# A nanobody against an Enterobacterales response regulator

The target, a response regulator from Enterobacterales: MALLDDDANITESLKEILSNDYYQVDTYDNLKKLTQAVATNPYDAYVLDWIIGDETSFKLVKAIRSSKNKNAMIIVLTGQLSGIKDDEIVKSIHDYDIVGPYEKPIKSGIIKSNIEKYFAR

The starting nanobody, numbered sequentially rather than by an antibody scheme: EVQLQASGGGFVQPGGSLRLSCAASGSTFNTLVRGWFRQAPGKEREFVSAILTGFSGSSYYADSVKGRFTISRDNSKNTVYLQMNSLRAEDTATYYCAPNASPRLARNDDYWGQGTQVTVSS

Predicted structure:
Amino acid sequence: MALLDDDANITESLKEILSNDYYQVDTYDNLKKLTQAVATNPYDAYVLDWIIGDETSFKLVKAIRSSKNKNAMIIVLTGQLSGIKDDEIVKSIHDYDIVGPYEKPIKSGIIKSNIEKYFAR
Amino acid sequence: EVQLQASGGGFVQPGGSLRLSCAASGSTFNTLVRGWFRQAPGKEREFVSAILTGFSGSSYYADSVKGRFTISRDNSKNTVYLQMNSLRAEDTATYYCAPNASPRLARNDDYWGQGTQVTVSS
Repeated sequence: MALLDDDANITESLKEILSNDYYQVDTYDNLKKLTQAVATNPYDAYVLDWIIGDETSFKLVKAIRSSKNKNAMIIVLTGQLSGIKDDEIVKSIHDYDIVGPYEKPIKSGIIKSNIEKYFAR
Repeated sequence: EVQLQASGGGFVQPGGSLRLSCAASGSTFNTLVRGWFRQAPGKEREFVSAILTGFSGSSYYADSVKGRFTISRDNSKNTVYLQMNSLRAEDTATYYCAPNASPRLARNDDYWGQGTQVTVSS
């Protein structure tokens, strides 16, 4: 799975908690690098911060849904609520099937439960 | 863990109105969207409407209910409402409230609680 957040404390903490024998957790702080990885070797699940720098993760959500693993789980987190236009988040939920968005801070158990429910038969 | 309680269902004649409520409770509530789904006997669960409980609070609807249903929120009560007007027989279903609007998480094994029954009969 891939974690995208420009706060290294968040990505490293989640990686430690979410890592186990059944899935690897890779961390990213850059939209471009993760978008490149999606094009070549897409993940089964993604936990995305909605705002990275001056951009949203919306283009990445679309890229994942066009990738070789178009049915991957996408969980969206956000620490910023004000000043965000709703249109991309609504499309992400309605047209691109994201989970959430969830407001940060979020308990890692919620993320883990979502992943387990998604991959349970 | 978030607990959602759907209520307000009942029996109505075609053309009638009902208002459903979805109250959230629990120790921590982090979700920024509330969705309504419905399921008639022998059919798959389908999306009805959703509202953002954060951001600018945009709402959206399935085409089958646009113009007839209105979703709203009261964040001070952690409650979302679905005003259903001009009800039709095809609106008969159990209505479920969810802390997301993801159709893929709403597959067979998801837990949604009991829901609230809406019956529209001529």

All structures and effects on binding here are a prediction model's best guesses, and none has been measured.

## CDR2 and the target's Asp86

Round 1 makes S56Q+G57P+S102E in the starting binder, our current lead. The backbones of Ser56 and Gly57 hydrogen-bond to the target's Asp86, and Ser102 bonds to its Asp97. The variant's predicted affinity is far lower. No reliable pose emerges, so we can only reason from chemistry: proline lacks a backbone NH to donate, and glutamate would put one negative charge beside another.

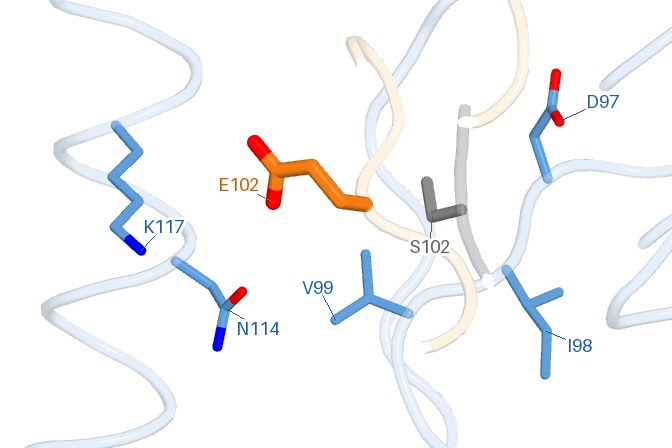
S102E near the target's Asp97, Ile98 and Val99, with the old side chain gray, the new one orange and target residues blue. Only one of the repeated predictions is pictured each time, with dashes for its possible hydrogen bonds; the text goes by what most predictions agree on, which may be fewer bonds.

Round 2 tries F55N+S58N+P103A. Phe55 lies against the target's Thr78, Leu81, Ile84, Ile89 and Pro101, while Ser58 bonds to Asp86 and Pro103 rests on Asp97. This binder is predicted to stick far worse than the current lead. Again the model cannot place it with confidence. My first suspect is the small, polar asparagine at 55, facing a mostly hydrophobic patch.

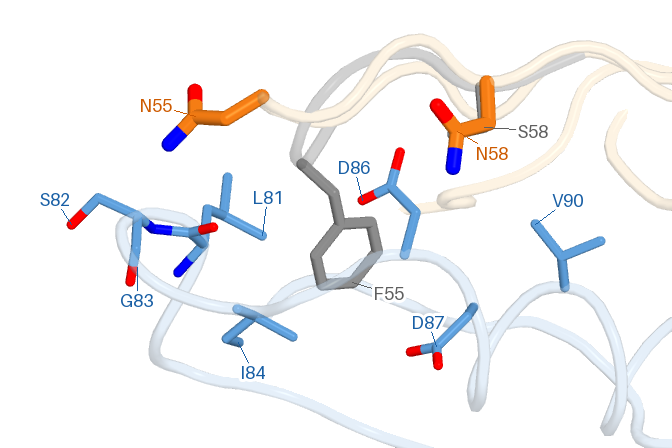
F55N+S58N laid onto the earlier design's pose, near the target's Leu81, Ile84 and Asp86.

Round 3, F55R+S56H, replaces that same phenylalanine and the serine whose backbone meets the target's Asp86. The pair is expected to hurt binding badly. Arg55 finds no lasting partner, His56 turns to the target's Ser82, and the binder's Gly57 loses its bond to Asp86. A charged side chain probably cannot stand in for the ring on that greasy surface.

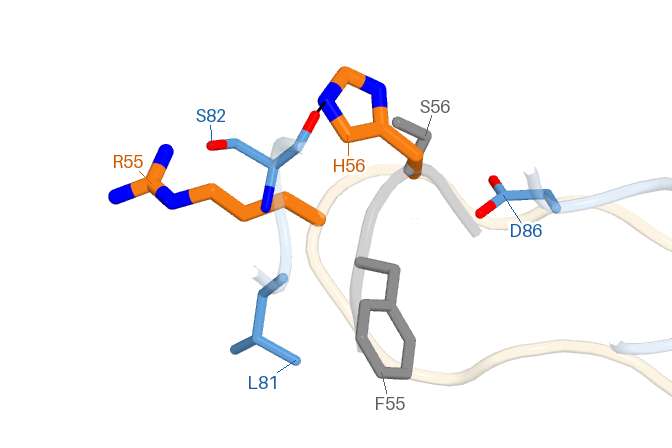
F55R+S56H by the target's Leu81, Ser82 and Asp86, with the old binder laid onto the new pose.

Round 4 is S58L+P103A+D109E. Ser58 bonds to the target's Asp86 through both backbone and hydroxyl, Pro103 touches its Asp97, and Asp109 has no steady partner. Swap these in and the modelled binder ends up weaker. Leu58 still touches Asp86 but makes no hydrogen bond, Ala103 only grazes Asp97, and Glu109 stays free. Over in CDR1, Asn30 loses its bonds to the target's backbone, so the cost may be spread across the interface.

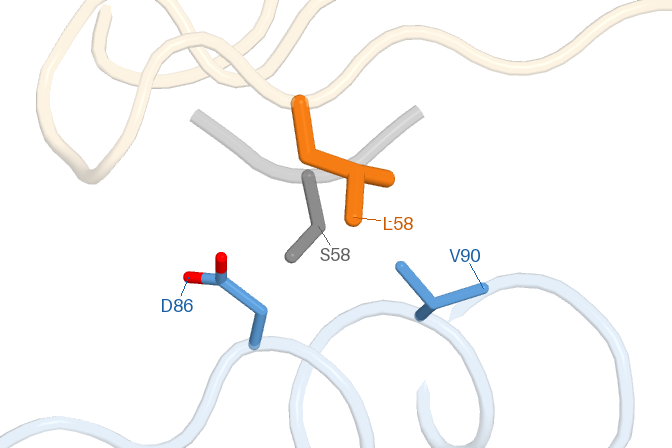
S58L beside the target's Asp86 and Val90.

## CDR3 and the target's Asp97

In round 5, T31W+R104I, Thr31 starts against the target's Tyr102. Arg104 forms a salt bridge with the target's Asp97 and touches Asn71, though it also sits near the like-charged Arg65. Computed affinity is lower than the current lead's. Trp31 makes no steady contact, and Ile104 lies against Asp97 and Tyr118. That added nonpolar contact seems not to repay the lost ion pair and the lost hold on Tyr102.

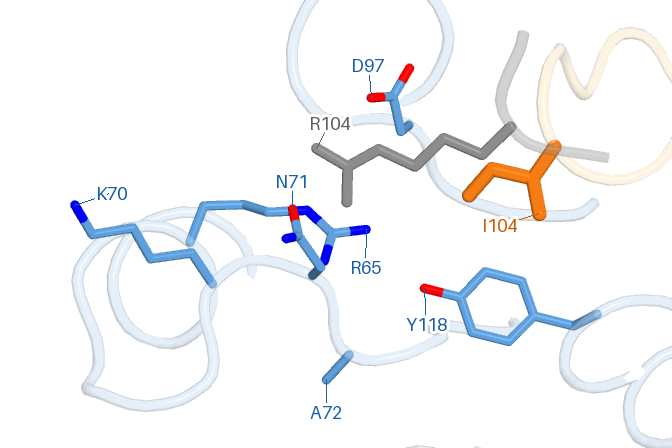
R104I among the target's Arg65, Asn71, Asp97 and Tyr118.

Round 6, L52S+R104M, replaces that arginine again, along with a leucine lying across the target's Asp86, Ile89 and Val90. The binder is predicted to hold on much less well. Met104 reaches the target's Met73 and Tyr118 and bonds to Asp97 through its backbone, but Ser52 only brushes Val90. Giving up both a hydrophobic contact and the salt bridge probably explains the drop.

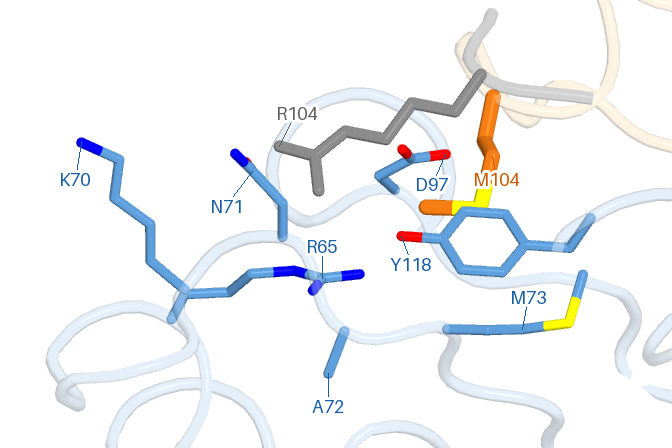
R104M near the target's Met73, Asp97 and Tyr118.

Round 7 makes T31V+S58G+P103R, at residues touching the target's Tyr102, Asp86 and Asp97 respectively. The combination hurts predicted binding. Val31 keeps Tyr102, Gly58 keeps only the backbone bond to Asp86, and Arg103 meets Asp97 through its backbone without forming a salt bridge. The missing hydroxyl at 58 is a plausible cause, although the binder's Ser56 picks up a bond to Asp86.

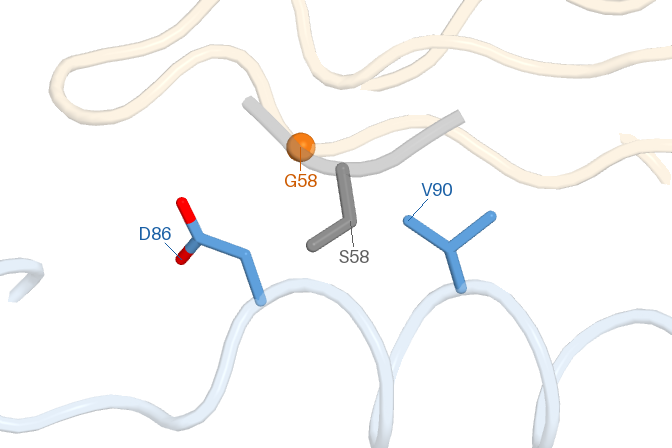
S58G next to the target's Asp86 and Val90.

## The rim of the interface

Round 8 is S56R+N108R+D110Y. Ser56 offers just its backbone to the target's Asp86, and neither Asn108 nor Asp110 has a steady contact. With these swaps the binder is predicted to be stronger, and it becomes the current lead. Arg56 keeps the backbone bond and lays its side chain against Asp86. Arg108 forms a salt bridge with the target's Asp97, despite the nearby Arg121, while Tyr110 stays clear. Extra positive charge plausibly suits these acidic residues, but I cannot divide the credit.

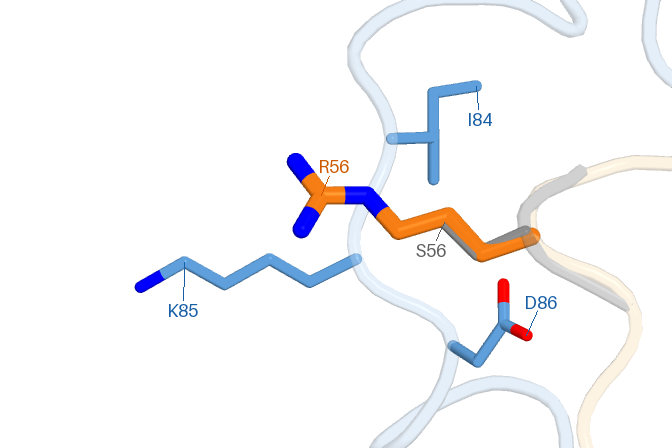
S56R alongside the target's Ile84, Lys85 and Asp86.

Round 9 tries S102T+R108Y, where both old residues engage the target's Asp97, the serine by a hydrogen bond and the arginine by its salt bridge. Predicted affinity is similar, and the current lead stays. Thr102 preserves the bond and adds one to the backbone of the target's Ile98, while Tyr108 leans on Arg121. Either the gains and losses cancel or that salt bridge is worth little.

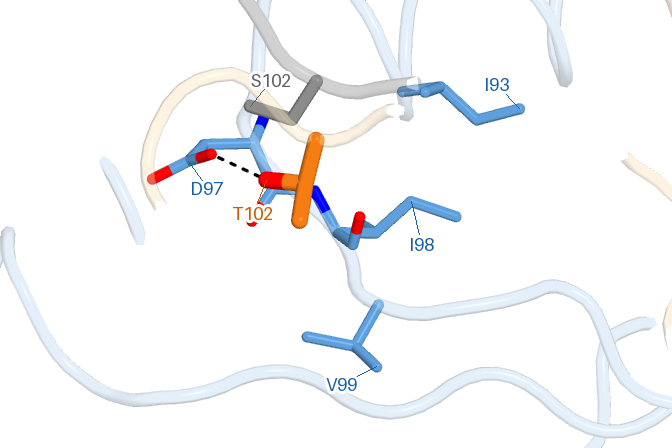
S102T by the target's Asp97, Ile98 and Val99.

Round 10, F29D+D109Y, alters two residues with no steady target contact. This binder is expected to stick better than the current lead, and takes its place. Asp29 remains out of contact, but Tyr109 settles against the target's Lys117 and Tyr118, where a ring can meet both the lysine's aliphatic stem and another aromatic. That is the likelier source of the gain, though it is not tested alone.

Other contacts adjust as well. The binder's Arg56 now reaches the target's Ile84 backbone and Lys85, its Phe47 and Pro103 touch His94, and its Arg108 no longer bridges to Asp97.

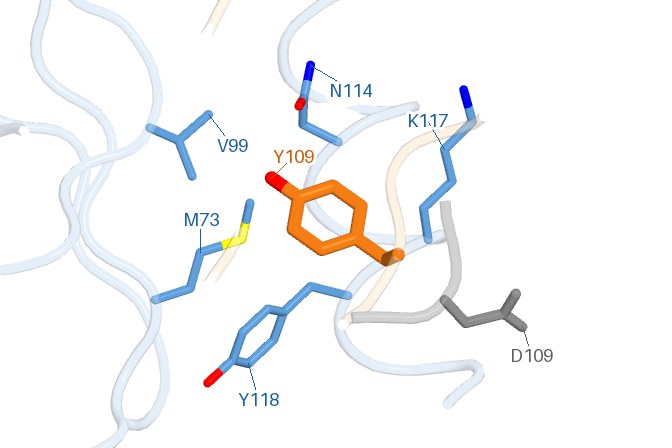
D109Y near the target's Asn114, Lys117 and Tyr118.

## CDR3 along the target's His94 to Asp97

Round 11 makes T31Y+V33T+R104L. Thr31 touches the target's Tyr102 and Val33 its Ile93. Arg104 now pairs with Asp97 and bonds to the backbone of His94 and Asp95. The changes are predicted to hurt binding severely. Tyr31 keeps its partner, but Thr33 only skims Ile93 and its surroundings, and Leu104 merely touches Asp97. The binder's Ser102 also loses its bond there. Leucine cannot supply arginine's polar network, which probably accounts for much of the loss.

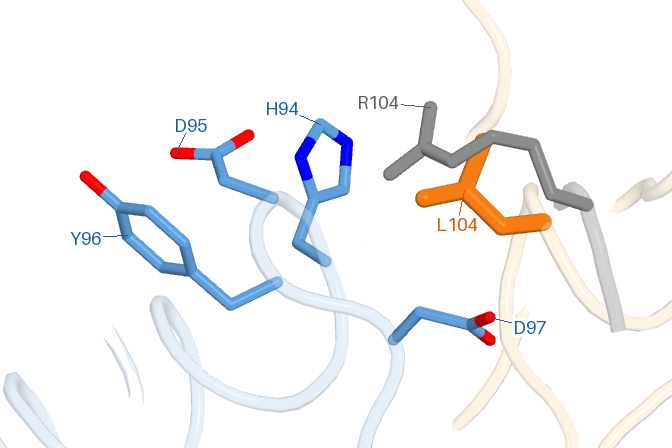
R104L beside the target's His94, Asp95 and Asp97.

Round 12, P103F+R104A, replaces the same arginine and the proline resting on the target's His94. The computed result is a weaker binder. Both new residues bond to the target's Asp97 through their backbones, and Ala104 touches Tyr118, but the salt bridge is gone. Every replacement at 104 has come with a loss, which suggests that the charge matters, although each had other changes alongside it.

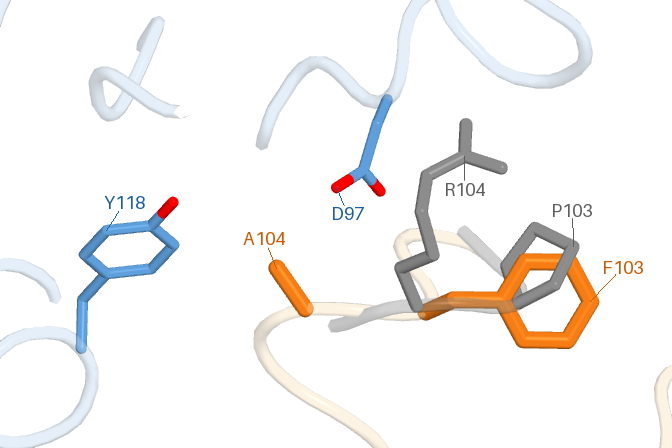
P103F+R104A near the target's Asp97 and Tyr118, with the old binder laid onto the new pose.

## The flanks at Lys85 and Lys117 of the target

Round 13 is R56L+Y109H. Arg56 runs along the target's Ile84, Lys85 and Asp86, and Tyr109 covers its Lys117 and Tyr118. The variant has lower modelled affinity than the current lead. Leu56 holds only Asp86, and the smaller, more polar His109 just grazes the target's Arg121. Both flanks lose contact, and either could be responsible.

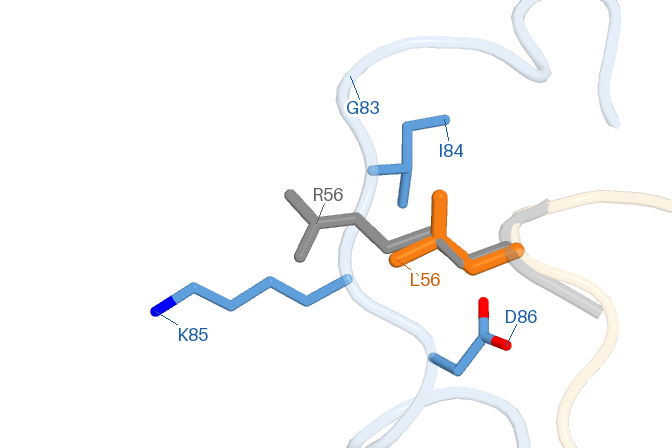
R56L against the target's Ile84, Lys85 and Asp86.

Round 14, D29F+R56S+R108N, restores three starting residues. Asp29 has no steady partner, Arg56 spans the target's Ile84 to Asp86, and Arg108 lies near its Arg121. This binder is predicted to stick worse. Phe29 is still out of contact, Ser56 keeps only the backbone bond to Asp86, and Asn108 brushes Arg121. Since Tyr109 is retained, at least one of the three replaced residues seems to contribute, and the contacts point to Arg56.

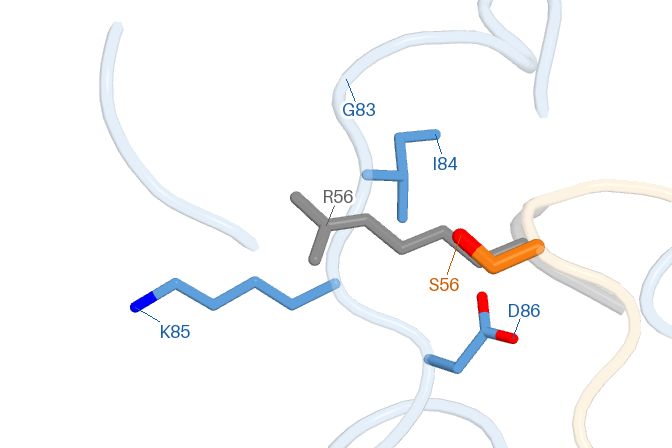
R56S with the target's Ile84, Lys85 and Asp86.

## CDR1, CDR2 and the surface around the target's Pro101

Round 15 tries L32Y+F55I+Y109S. Leu32 touches the target's Leu81 and Pro101 to Glu103, with a backbone bond to Pro101. Phe55 fills the neighboring patch, now including the target's Trp50, and Tyr109 lies on Lys117 and Tyr118. The set is expected to damage binding greatly. Tyr32 keeps the leucine's contacts and adds a bond to Glu103, but the pose shifts, Ile55 reaches only Ser82, and Ser109 loses contact. Hydrophobicity alone seems insufficient at 55.

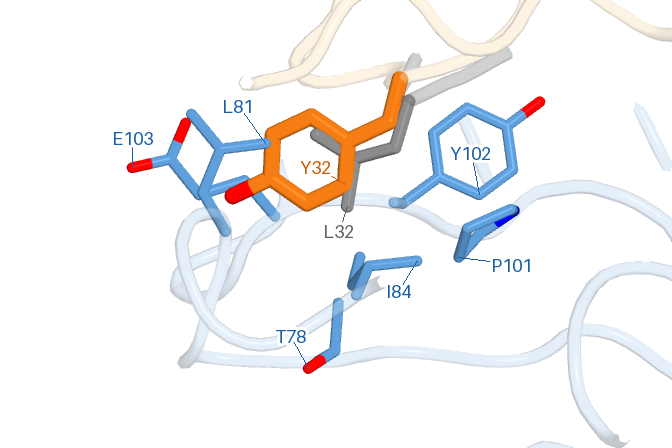
L32Y among the target's Leu81, Pro101, Tyr102 and Glu103.

Round 16 makes N30F+P103Y+L105Y. Asn30 bonds to the backbone of the target's Glu103 and Pro105, Pro103 touches its His94, and Leu105 its Asp97 and Val99. Put these in and the predicted binder is far weaker. Phe30 touches the target's Tyr102 and Ile110 but makes none of those bonds, Tyr103 finds no partner, and Tyr105 keeps only Val99. The asparagine's amide probably pins CDR1 to the target's main chain in a way a ring cannot.

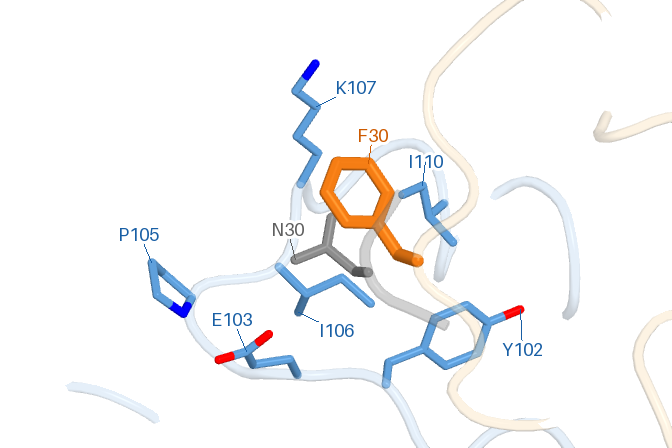
N30F near the target's Tyr102, Glu103, Pro105 and Ile110.

Round 17 is L52G+F55W+Y109G. Leu52 rests on the target's Asp86 and Val90, Phe55 in the hydrophobic patch, and Tyr109 on Lys117 and Tyr118. Computed affinity falls far below the current lead's. The binder shifts, with Trp55 touching only Leu81, Gly52 hardly reaching Val90, and Gly109 making no steady contact. Tryptophan may be too large for the patch, but the glycines strip away enough surface to confound that reading.

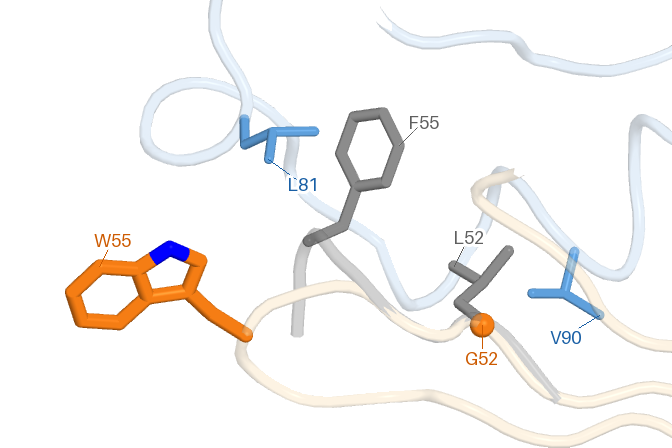
L52G+F55W by the target's Leu81 and Val90, with the old binder laid onto the new pose.

## The target's Asp86 and His94

Round 18 makes R56K+P103R+R108I. Arg56 bonds to the target's Ile84 backbone and Asp86, Pro103 touches its His94, and Arg108 sits near its Arg121. The binder is predicted to stick less well than the current lead. Lys56 keeps only Asp86, Arg103 bonds to His94 and Asp97, and Ile108 touches Tyr118. The binder's Arg104, meanwhile, loses its bond to His94. Charge alone may not suffice at 56, where arginine's broad guanidinium can reach more partners.

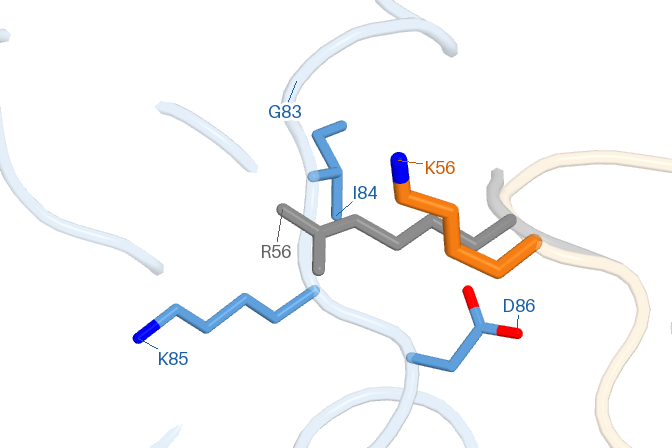
R56K beside the target's Ile84, Lys85 and Asp86.

## What the target wants from a binder

The best design is the round 10 binder, which carries F29D+S56R+N108R+D109Y+D110Y from rounds 8 and 10. Its predicted binding is far better than the starting nanobody's, although confidence in the modelled interface is only moderate.

Its sequence: EVQLQASGGGFVQPGGSLRLSCAASGSTDNTLVRGWFRQAPGKEREFVSAILTGFRGSSYYADSVKGRFTISRDNSKNTVYLQMNSLRAEDTATYYCAPNASPRLARRYYYWGQGTQVTVSS

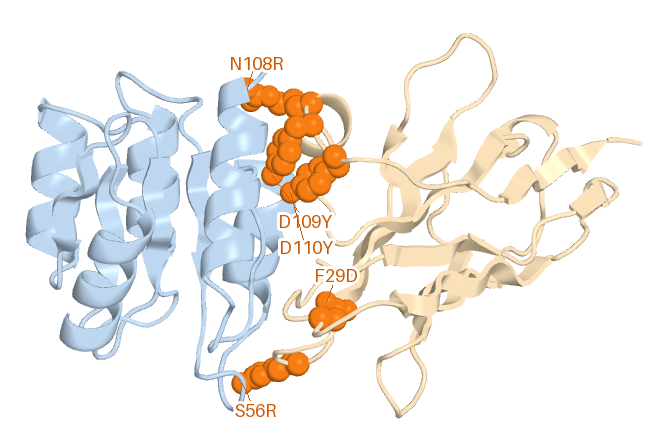
The final complex, with the target pale blue, the binder pale orange and side chains that differ from the start as orange spheres.

The predictions favor a hydrophobic center held by polar anchors, with the caveat that no change was tried alone. At the center they favor Phe55 on the target's Leu81, Ile84, Ile89 and Pro101, flanked by the binder's Leu32 and Leu52. Every variant that replaces Phe55 or shrinks Leu52 is predicted to bind far worse.

Around that, the target's Asp86 appears to want the backbone donors of binder residues 56 to 58, with arginine at 56 and a small hydroxyl at 58. Its Asp97 favors arginine at binder position 104 and serine or threonine at 102. Its backbone at Glu103 and Pro105 suits the amide of the binder's Asn30, and its Lys117 and Tyr118 favor a tyrosine at 109. Position 108 looks more tolerant, and binder residues 29 and 110 make no steady contact.

The predictions argue against proline in the binder's 56 to 58 turn, an acid facing the target's Asp97, small side chains at 52 or 109, and trading the hydrogen bonds of Asn30, Ser58 or Arg104 for nonpolar bulk.